The target is the twitching motility protein PilT from Amygdalobacter, or possibly one domain of it. The site is a mostly helical surface with a few loop residues alongside, and the binder is a 75-residue minibinder.

Target sequence: MLKLIVGVKGSGKTSRLVDELNKQANGPERNIICIERGNRLDLLVNPRVRLIDINEYPVHSLEQLLSFIAGLNARDYDITDIFIDSICKVADIKIQEVNIKDFLEQLALLSNQTKTIITGIVTSDVADLDPSLKQYIE

Starting binder: NRYEEGLSEEERALVEEARELGFPEVVIASLAFSVLRAKKGGVFAFFYIPPKSSEEKEKFERFNEIVEELKKLAQ

Computed backbone of the complex, before any changes:
């Protein structure tokens, strides 16, 4: 299941993601990854969560991010949850220059195929998003 | 990994060579996924990894050659 946290810059999206991430980390059978660019979440996140700094990988497009996420869902790792702060920062793209809807639909399919809950931040006004994406917005 | 089951013998051999170079399994699985997506009519989109030091240059050059060969095979 794909879940989106949507809002403009400064609207508290990261705090919402961290709150949800830490709540899920209390579950004993949860195997949680959080993807960011940099290491700003290190002090905010439960130590049981595996933080990935995407700077360790040369991900610079939505297509490359999709492949990276698919690689995390390889059968040998038993991942239950993936959090992304934020999709545009992690993919190193500007939302107005890409087809974010196509990516999010592919990410939702991947989430279902791998039985992994994916929660991603999209920095945008909700009104600017394709209405079909409202089904994913929490 | 789950994506290697859909690869040809030649593709699997190249993926295994990449694994033997010492790259993390996330990288290997991402590569296999990209090959499968391309074989199903999708775009082959995979990240190329530049060497972080001169001592690793040959390892990364071989990895990038493997990626290009897999791209050709998947077309």
């Amino acid at each position: 299941m794909l879940k989106l946290i949507v809002g403009v810059k400064g609207s508290g999206k990261t705090s919402r993601l961290v709150d949800e991430l830490n709540k899920q980390a209390n579950g004993p059978e949860r195997n949680i990854i959080c993807i960011e660019r940099g290491n700003r979440l290190d002090l905010l996140v439960n130590p049981r969560v595996r933080l990935i700094d995407i700077n360790e990988y040369p991900v610079h497009s939505l297509e490359q991010l999709l492949s990276f996420i698919a690689g995390l869902n390889a059968r040998d790792y038993d991942i239950t949850d993936i959090f992304i702060d934020s999709i545009c920062k992690v993919a190193d793209i500007k939302i107005q220059e890409v087809n974010i809807k196509d990516f999010l639909e592919q990410l939702a399919l991947l989430s279902n195929q791998t039985k992994t809950i994916i929660t991603g931040i999209v920095t945008s006004d909700v009104a600017d998003l394709d209405p079909s994406l409202k089904q994913y917005i929490e | 990994n789950r994506y290697e089951e859909g690869l040809s013998e030649e593709e699997r051999a190249l993926v295994e060579e990449a694994r033997e170079l010492g790259f993390p399994e996330v990288v290997i699985a991402s590569l296999a996924f990209s090959v499968l997506r391309a074989k199903k009519g999708g775009v082959f989109a995979f990240f190329y990894i530049p060497p972080k030091s001169s001592e690793e240059k040959e390892k990364f050059e071989r990895f990038n050659e493997i990626v290009e060969e897999l791209k050709k095979l998947a077309q």

All structures here are computed rather than measured, as is every gain, loss or tie in binding.

At the start, binder helix 3 lays V26, A29, S30, F33, S34 and R37 against the target, mainly along target residues L66 to L72. Binder helix 1 adds R2 and Y3, and a binder loop adds A45, F47 and I49. Each round mutates the binder, working from the best design so far.

## Round 1: V43N

With V43N, predicted affinity for the target stays about where it was. V43, in the binder loop, has no steady target contact, while asparagine hydrogen-bonds to target E63. The new bond may only repay the cost of taking polar groups out of water. The mutation is not kept.

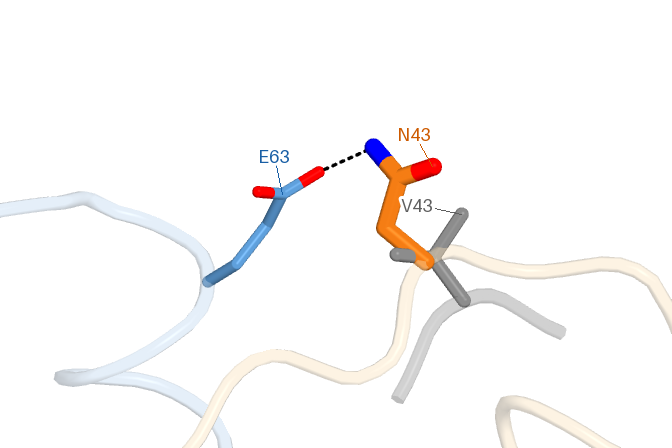
V43N beside target E63, with the old side chain in gray, the new one in orange and the target in blue. These views use one predicted model apiece and draw its polar contacts as dashes; the text follows the consensus of the predictions, so the two can differ.

## Round 2: V26A

If V26A is applied, binding is expected to go down. Binder V26 sits in helix 3 against target Y57, F68, G71 and L72, and the alanine variant cannot be placed reliably on the target. Losing two methyl groups probably leaves this hydrophobic patch underfilled. Valine stays.

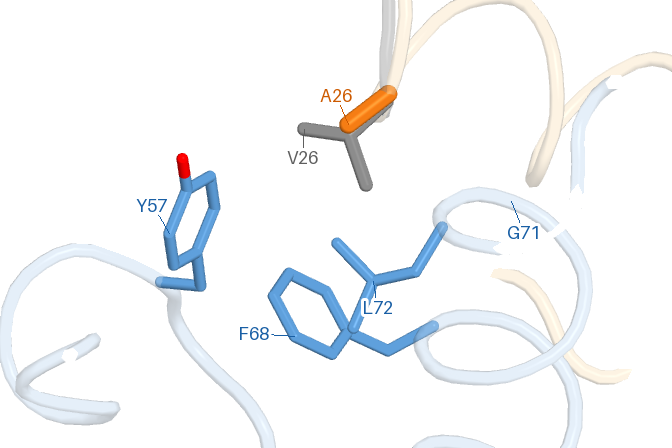
V26A laid onto the earlier pose, among target Y57, F68, G71 and L72.

## Round 3: S30D

S30D weakens predicted affinity for the target. Binder S30, in helix 3, lies against target S67 and hydrogen-bonds to its backbone. No dependable complex emerges with aspartate, which is larger, costly to bury and, when charged, unable to donate a side-chain hydrogen bond. Any of these could explain the loss, and serine stays.

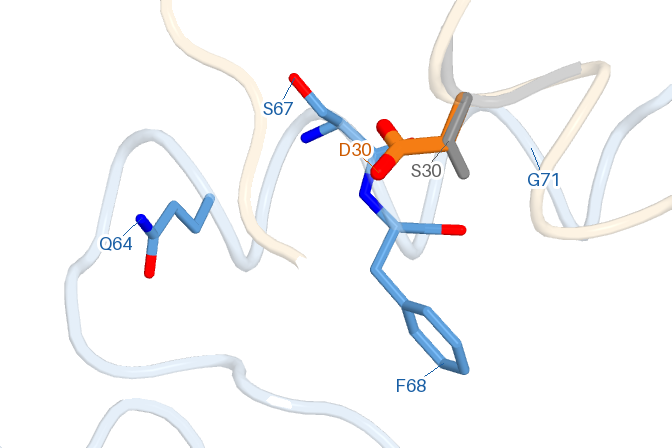
S30D laid onto the earlier pose, near target Q64, S67, F68 and G71.

## Round 4: S30L

Following S30L, the target is predicted to be bound less well than by the best design so far. Leucine lacks the hydroxyl that serine offers the backbone of target S67, and its own contacts are uncertain. Since a neutral replacement also loses, size or hydrogen bonding seems a likelier cause than charge alone. The mutation is dropped.

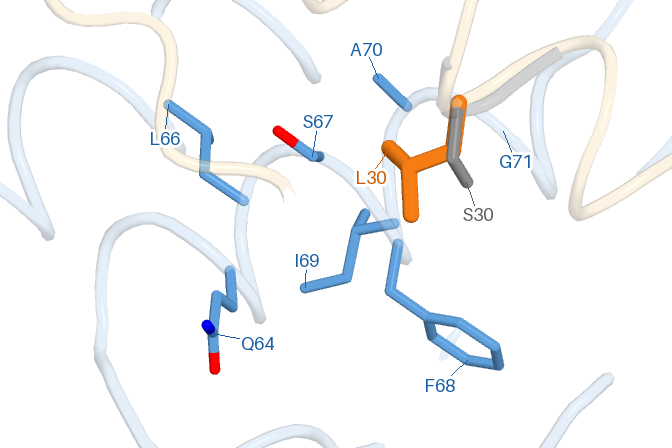
S30L superimposed on the earlier pose, with target S67, F68, G71 and their neighbours.

## Round 5: S34P

With S34P, computed affinity falls. Binder S34 hydrogen-bonds to target S67 from helix 3, and the variant has no well-defined bound position. Proline removes both the hydroxyl and the backbone NH, so the cause could be the lost bond, a distorted helix or both. Serine is retained.

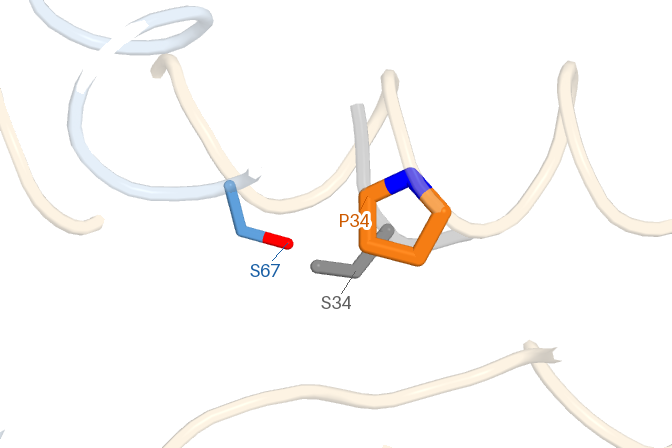
S34P next to target S67.

## Round 6: V27I

If V27I is applied, predicted binding stays flat. Binder V27, in helix 3, only grazes target Y57, whereas the longer isoleucine rests against it. There appears to be room for the extra carbon but little to gain from it, so the starting design remains the best so far.

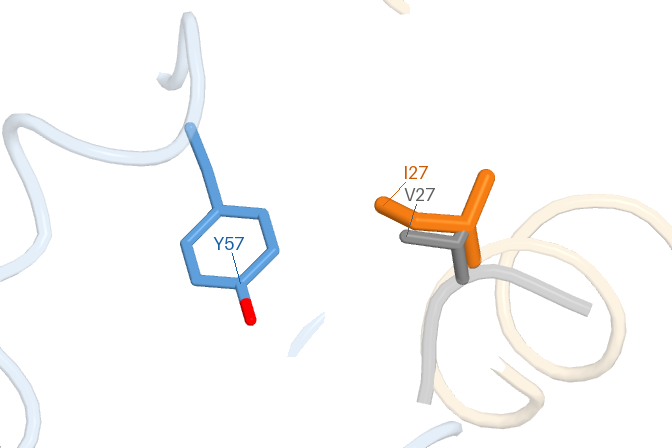
V27I next to target Y57.

## Round 7: A29R/F46L

A29R/F46L lowers modelled affinity. Binder A29, in helix 3, lies against target G71, while binder loop residue F46 just brushes target Q64. The variant's placement is unresolved. Glycine lets a partner helix come very close, so arginine may not fit there, but the two mutations are not tested apart. Neither is kept.

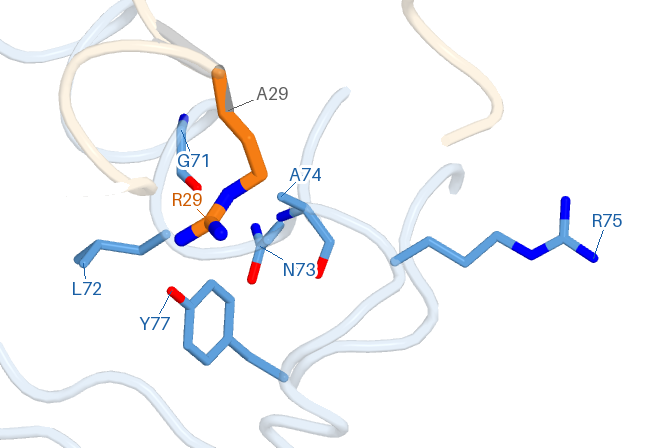
A29R laid onto the earlier pose, near target G71, A74, R75 and Y77.

## Round 8: R2E/S30Y

Following R2E/S30Y, binding is predicted to be weaker than for the best design so far. Both original residues hydrogen-bond to the target backbone, binder R2 at target N73 and binder S30 at target S67. The variant yields no trustworthy complex. Charge reversal in helix 1 or a bulky ring in helix 3 could be responsible, and both are discarded.

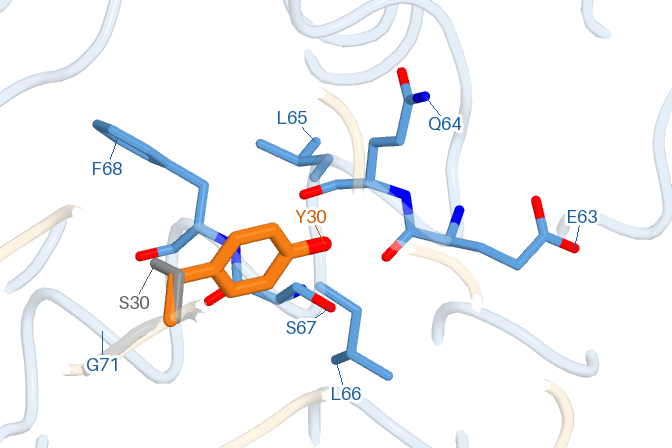
S30Y superimposed on the earlier pose, with target Q64, S67, F68 and nearby residues.

## Round 9: F33H/A45Q

With F33H/A45Q, predicted affinity drops. Binder F33, in helix 3, covers target L66, S67 and A70, and binder A45 touches target E63 from the loop. The new contacts cannot be assigned. Histidine makes the ring more polar and glutamine needs more room than alanine, so either might disturb the fit. The pair is set aside.

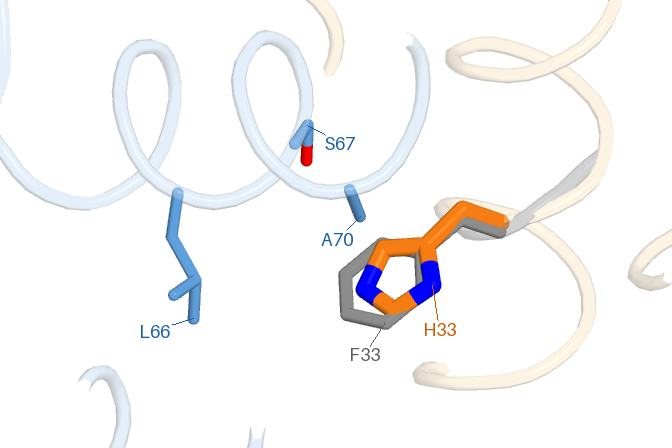
F33H laid onto the earlier pose, facing target L66, S67 and A70.

## Round 10: V26L/S30H

If V26L/S30H is applied, binding is expected to decline. The pair enlarges two residues a turn apart in binder helix 3, one in the hydrophobic patch around target F68 and one bonded to the backbone of target S67. No clear binding mode results. Crowding is plausible, though it cannot be pinned on either mutation, and neither is kept.

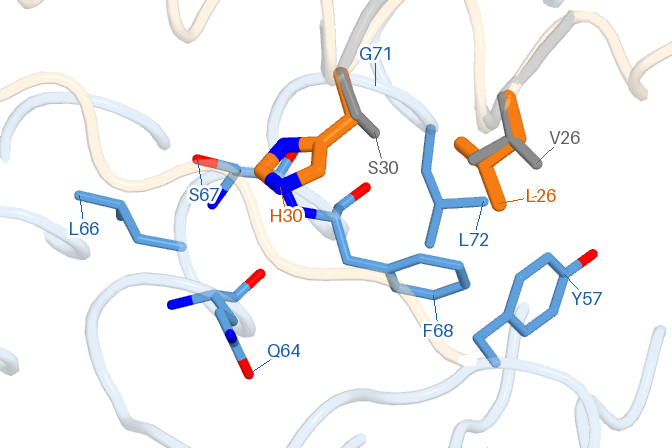
V26L/S30H laid onto the earlier pose, near target Y57, S67, F68, G71 and L72.

## Round 11: F33L/F47D

F33L/F47D weakens computed affinity. It removes two binder rings: F33 over target L66, S67 and A70, and loop residue F47 against target P58, Q64 and F68. The variant does not settle convincingly on the target. Leucine may cover too little surface, and aspartate brings charge to a largely nonpolar spot. Both phenylalanines stay.

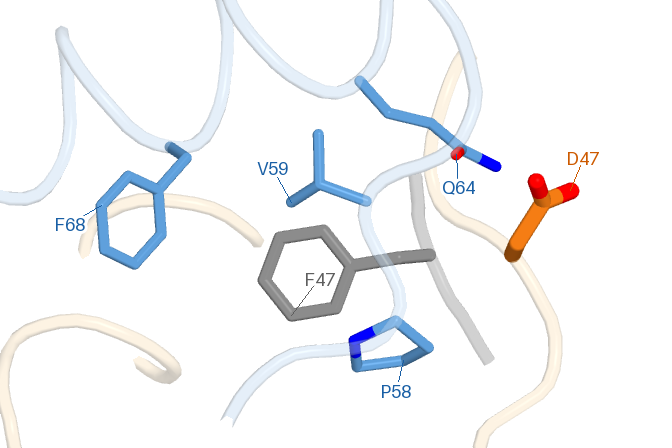
F47D superimposed on the earlier pose, with target P58, V59, Q64 and F68.

## Round 12: E25L/F47Y

Following E25L/F47Y, the target is predicted to be held less tightly than by the best design so far. Binder E25, in helix 3, has no stable target contact at this stage, while binder F47 meets target P58, Q64 and F68. The variant's geometry is uncertain. Burying the tyrosine hydroxyl could be costly, but E25L may also contribute. Neither carries forward.

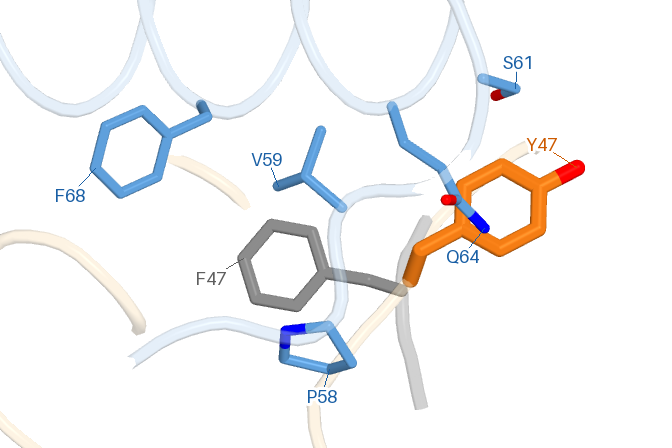
F47Y laid onto the earlier pose, near target P58, S61, Q64 and F68.

## Round 13: Y3Q/A29L

With Y3Q/A29L, modelled affinity falls. Binder Y3, in helix 1, leans on target A70 and hydrogen-bonds to its backbone, and binder A29 faces target G71. No reliable contacts can be read for the variant. As in round 7, a larger residue at position 29 accompanies a loss, but again a second mutation clouds the cause. Both are dropped.

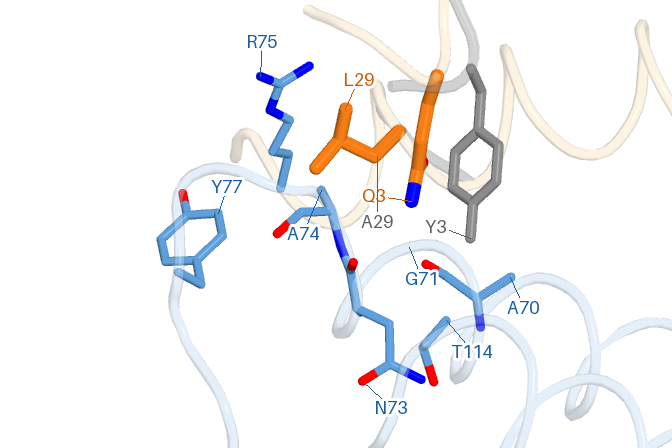
Y3Q/A29L laid onto the earlier pose, around target A70, G71, N73 and A74.

## Round 14: F47V

If F47V is applied, predicted binding goes down. The valine variant cannot be positioned with confidence, and its short branched side chain probably fails to span target P58, Q64 and F68 as the ring does. This single mutation suggests that hydrophobicity alone is not enough at binder position 47. The starting design stands.

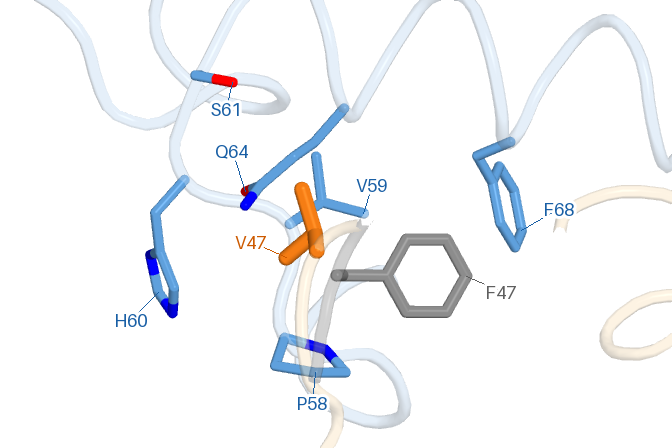
F47V superimposed on the earlier pose, with target P58, Q64, F68 and their neighbours.

## Round 15: F46E/I49M

F46E/I49M improves predicted affinity for the target. In the binder loop, F46 hardly reaches target Q64, whereas E46 hydrogen-bonds to it through its own backbone. Binder M49 rests on target P58, as isoleucine does. Elsewhere, binder V43 gains packing against target E63, and binder A45 against target Q64.

The loop as a whole seems to sit more snugly, although neither mutation can be credited alone. Both carry forward in the new best design so far.

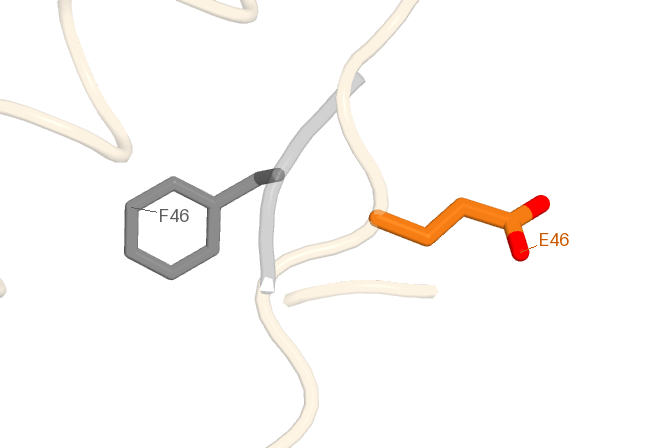
F46E, with no target residue close enough to be drawn.

## Round 16: E25Q

Following E25Q, the target is predicted to be bound better than by the best design so far. In the round 15 design, binder E25 lies against target R75 and forms a salt bridge with it. Glutamine keeps the packing and gives up the salt bridge, so the contacts do not explain the gain. A neutral amide may simply be cheaper to shield from water. E25Q is kept.

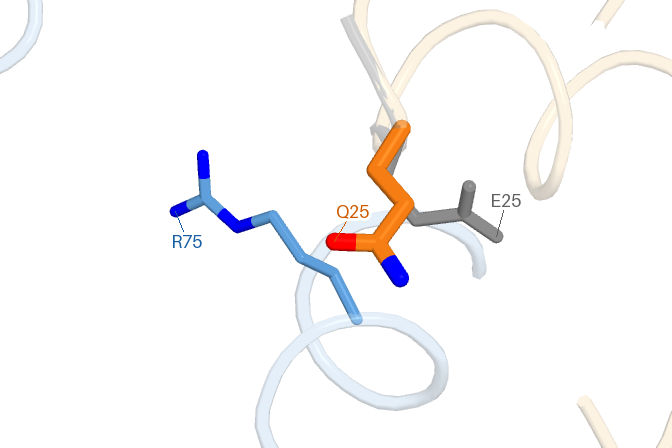
E25Q beside target R75.

## Round 17: S30P

With S30P, predicted affinity falls sharply. Serine still bonds to the backbone of target S67 in the best design so far, while the proline variant has no credible bound arrangement. Proline cannot donate that bond and probably also bends binder helix 3 in the middle of its contact face. Serine stays.

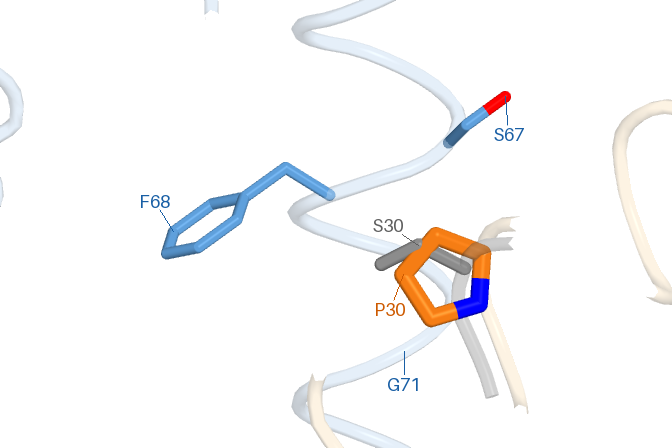
S30P near target S67, F68 and G71.

## Round 18: V43N

If V43N is applied to the current binder, binding is expected to go up. Binder V43 now touches target E63, and asparagine keeps that contact while adding a hydrogen bond. The gain comes even though binder S34 loses its bond to target S67 and binder F47 loses contact with target F68.

The same mutation is neutral in round 1, so the intervening changes may position the loop to benefit from it. This time it is kept.

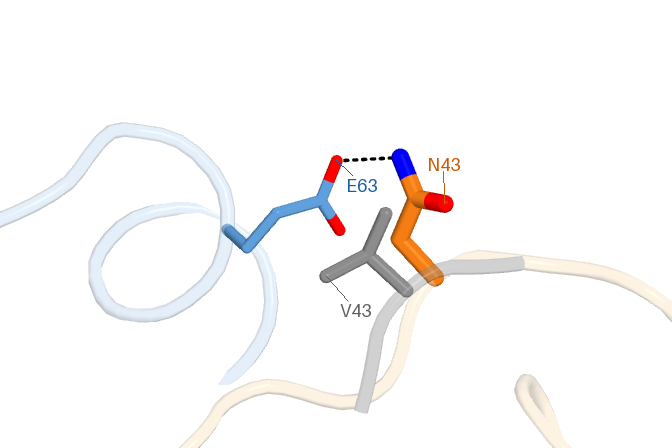
V43N beside target E63.

## Round 19: E46S

E46S greatly weakens predicted affinity. The backbone bond from binder position 46 to target Q64 gives way to a marginal contact. Binder A45 also parts from target Q64, and binder F47 from target S67. Binder F47 picks up target V59 and binder S34 regains its bond to target S67, but these evidently do not compensate.

Serine has the same backbone atoms as glutamate, so the side chain probably acts indirectly, through the shape of the loop. Glutamate stays.

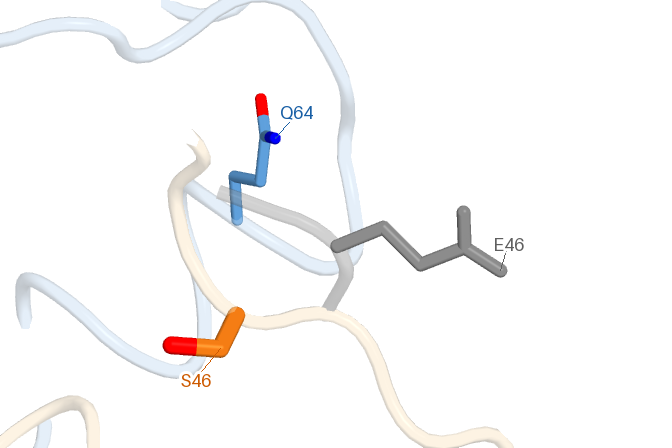
E46S beside target Q64.

## The final design and what the target favors

The best design overall is that of round 18, carrying E25Q/V43N/F46E/I49M. It is predicted to bind far better than the start, and its interface is modelled with confidence.

Final binder: NRYEEGLSEEERALVEEARELGFPQVVIASLAFSVLRAKKGGNFAEFYMPPKSSEEKEKFERFNEIVEELKKLAQ

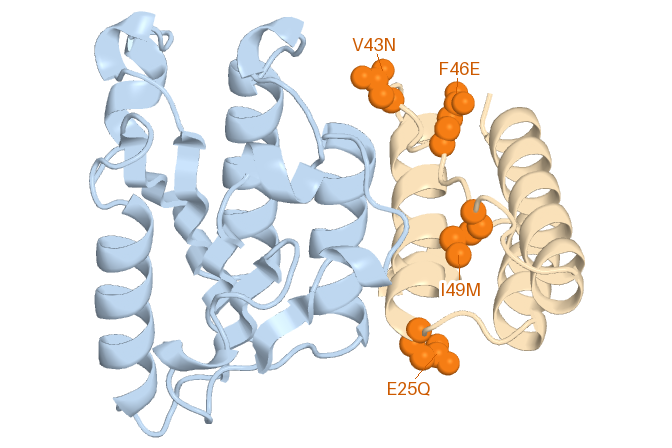
The final complex, with the target in pale blue, the binder in pale orange and the side chains that differ from the start as orange spheres.

The predictions favor a close-fitting binder helix 3. It has valine at 26 in the patch formed by target Y57, F68, G71 and L72, and a small hydrogen-bond donor, serine, at 30 against target S67. Binder A29 opposite target G71, F33 over target L66, S67 and A70, and Y3 on target A70 and A74 also look worth keeping, though they are changed only in pairs. Neutral glutamine at binder position 25 is preferred to glutamate beside target R75, and position 27 accepts valine or isoleucine. Binder R37 bonds to target Q106 but is never varied.

In the binder loop, the predictions favor phenylalanine at 47 against target P58 and Q64, and glutamate at 46 with its backbone bonded to target Q64. With the other retained mutations in place, they also favor asparagine at 43 bonded to target E63. Methionine at binder position 49 fits against target P58, though its separate effect is unknown.

The predictions argue against proline at binder positions 30 and 34, larger or charged residues at 30, and smaller ones at 26, 46 or 47. More tentatively, they also disfavor bulk at 29.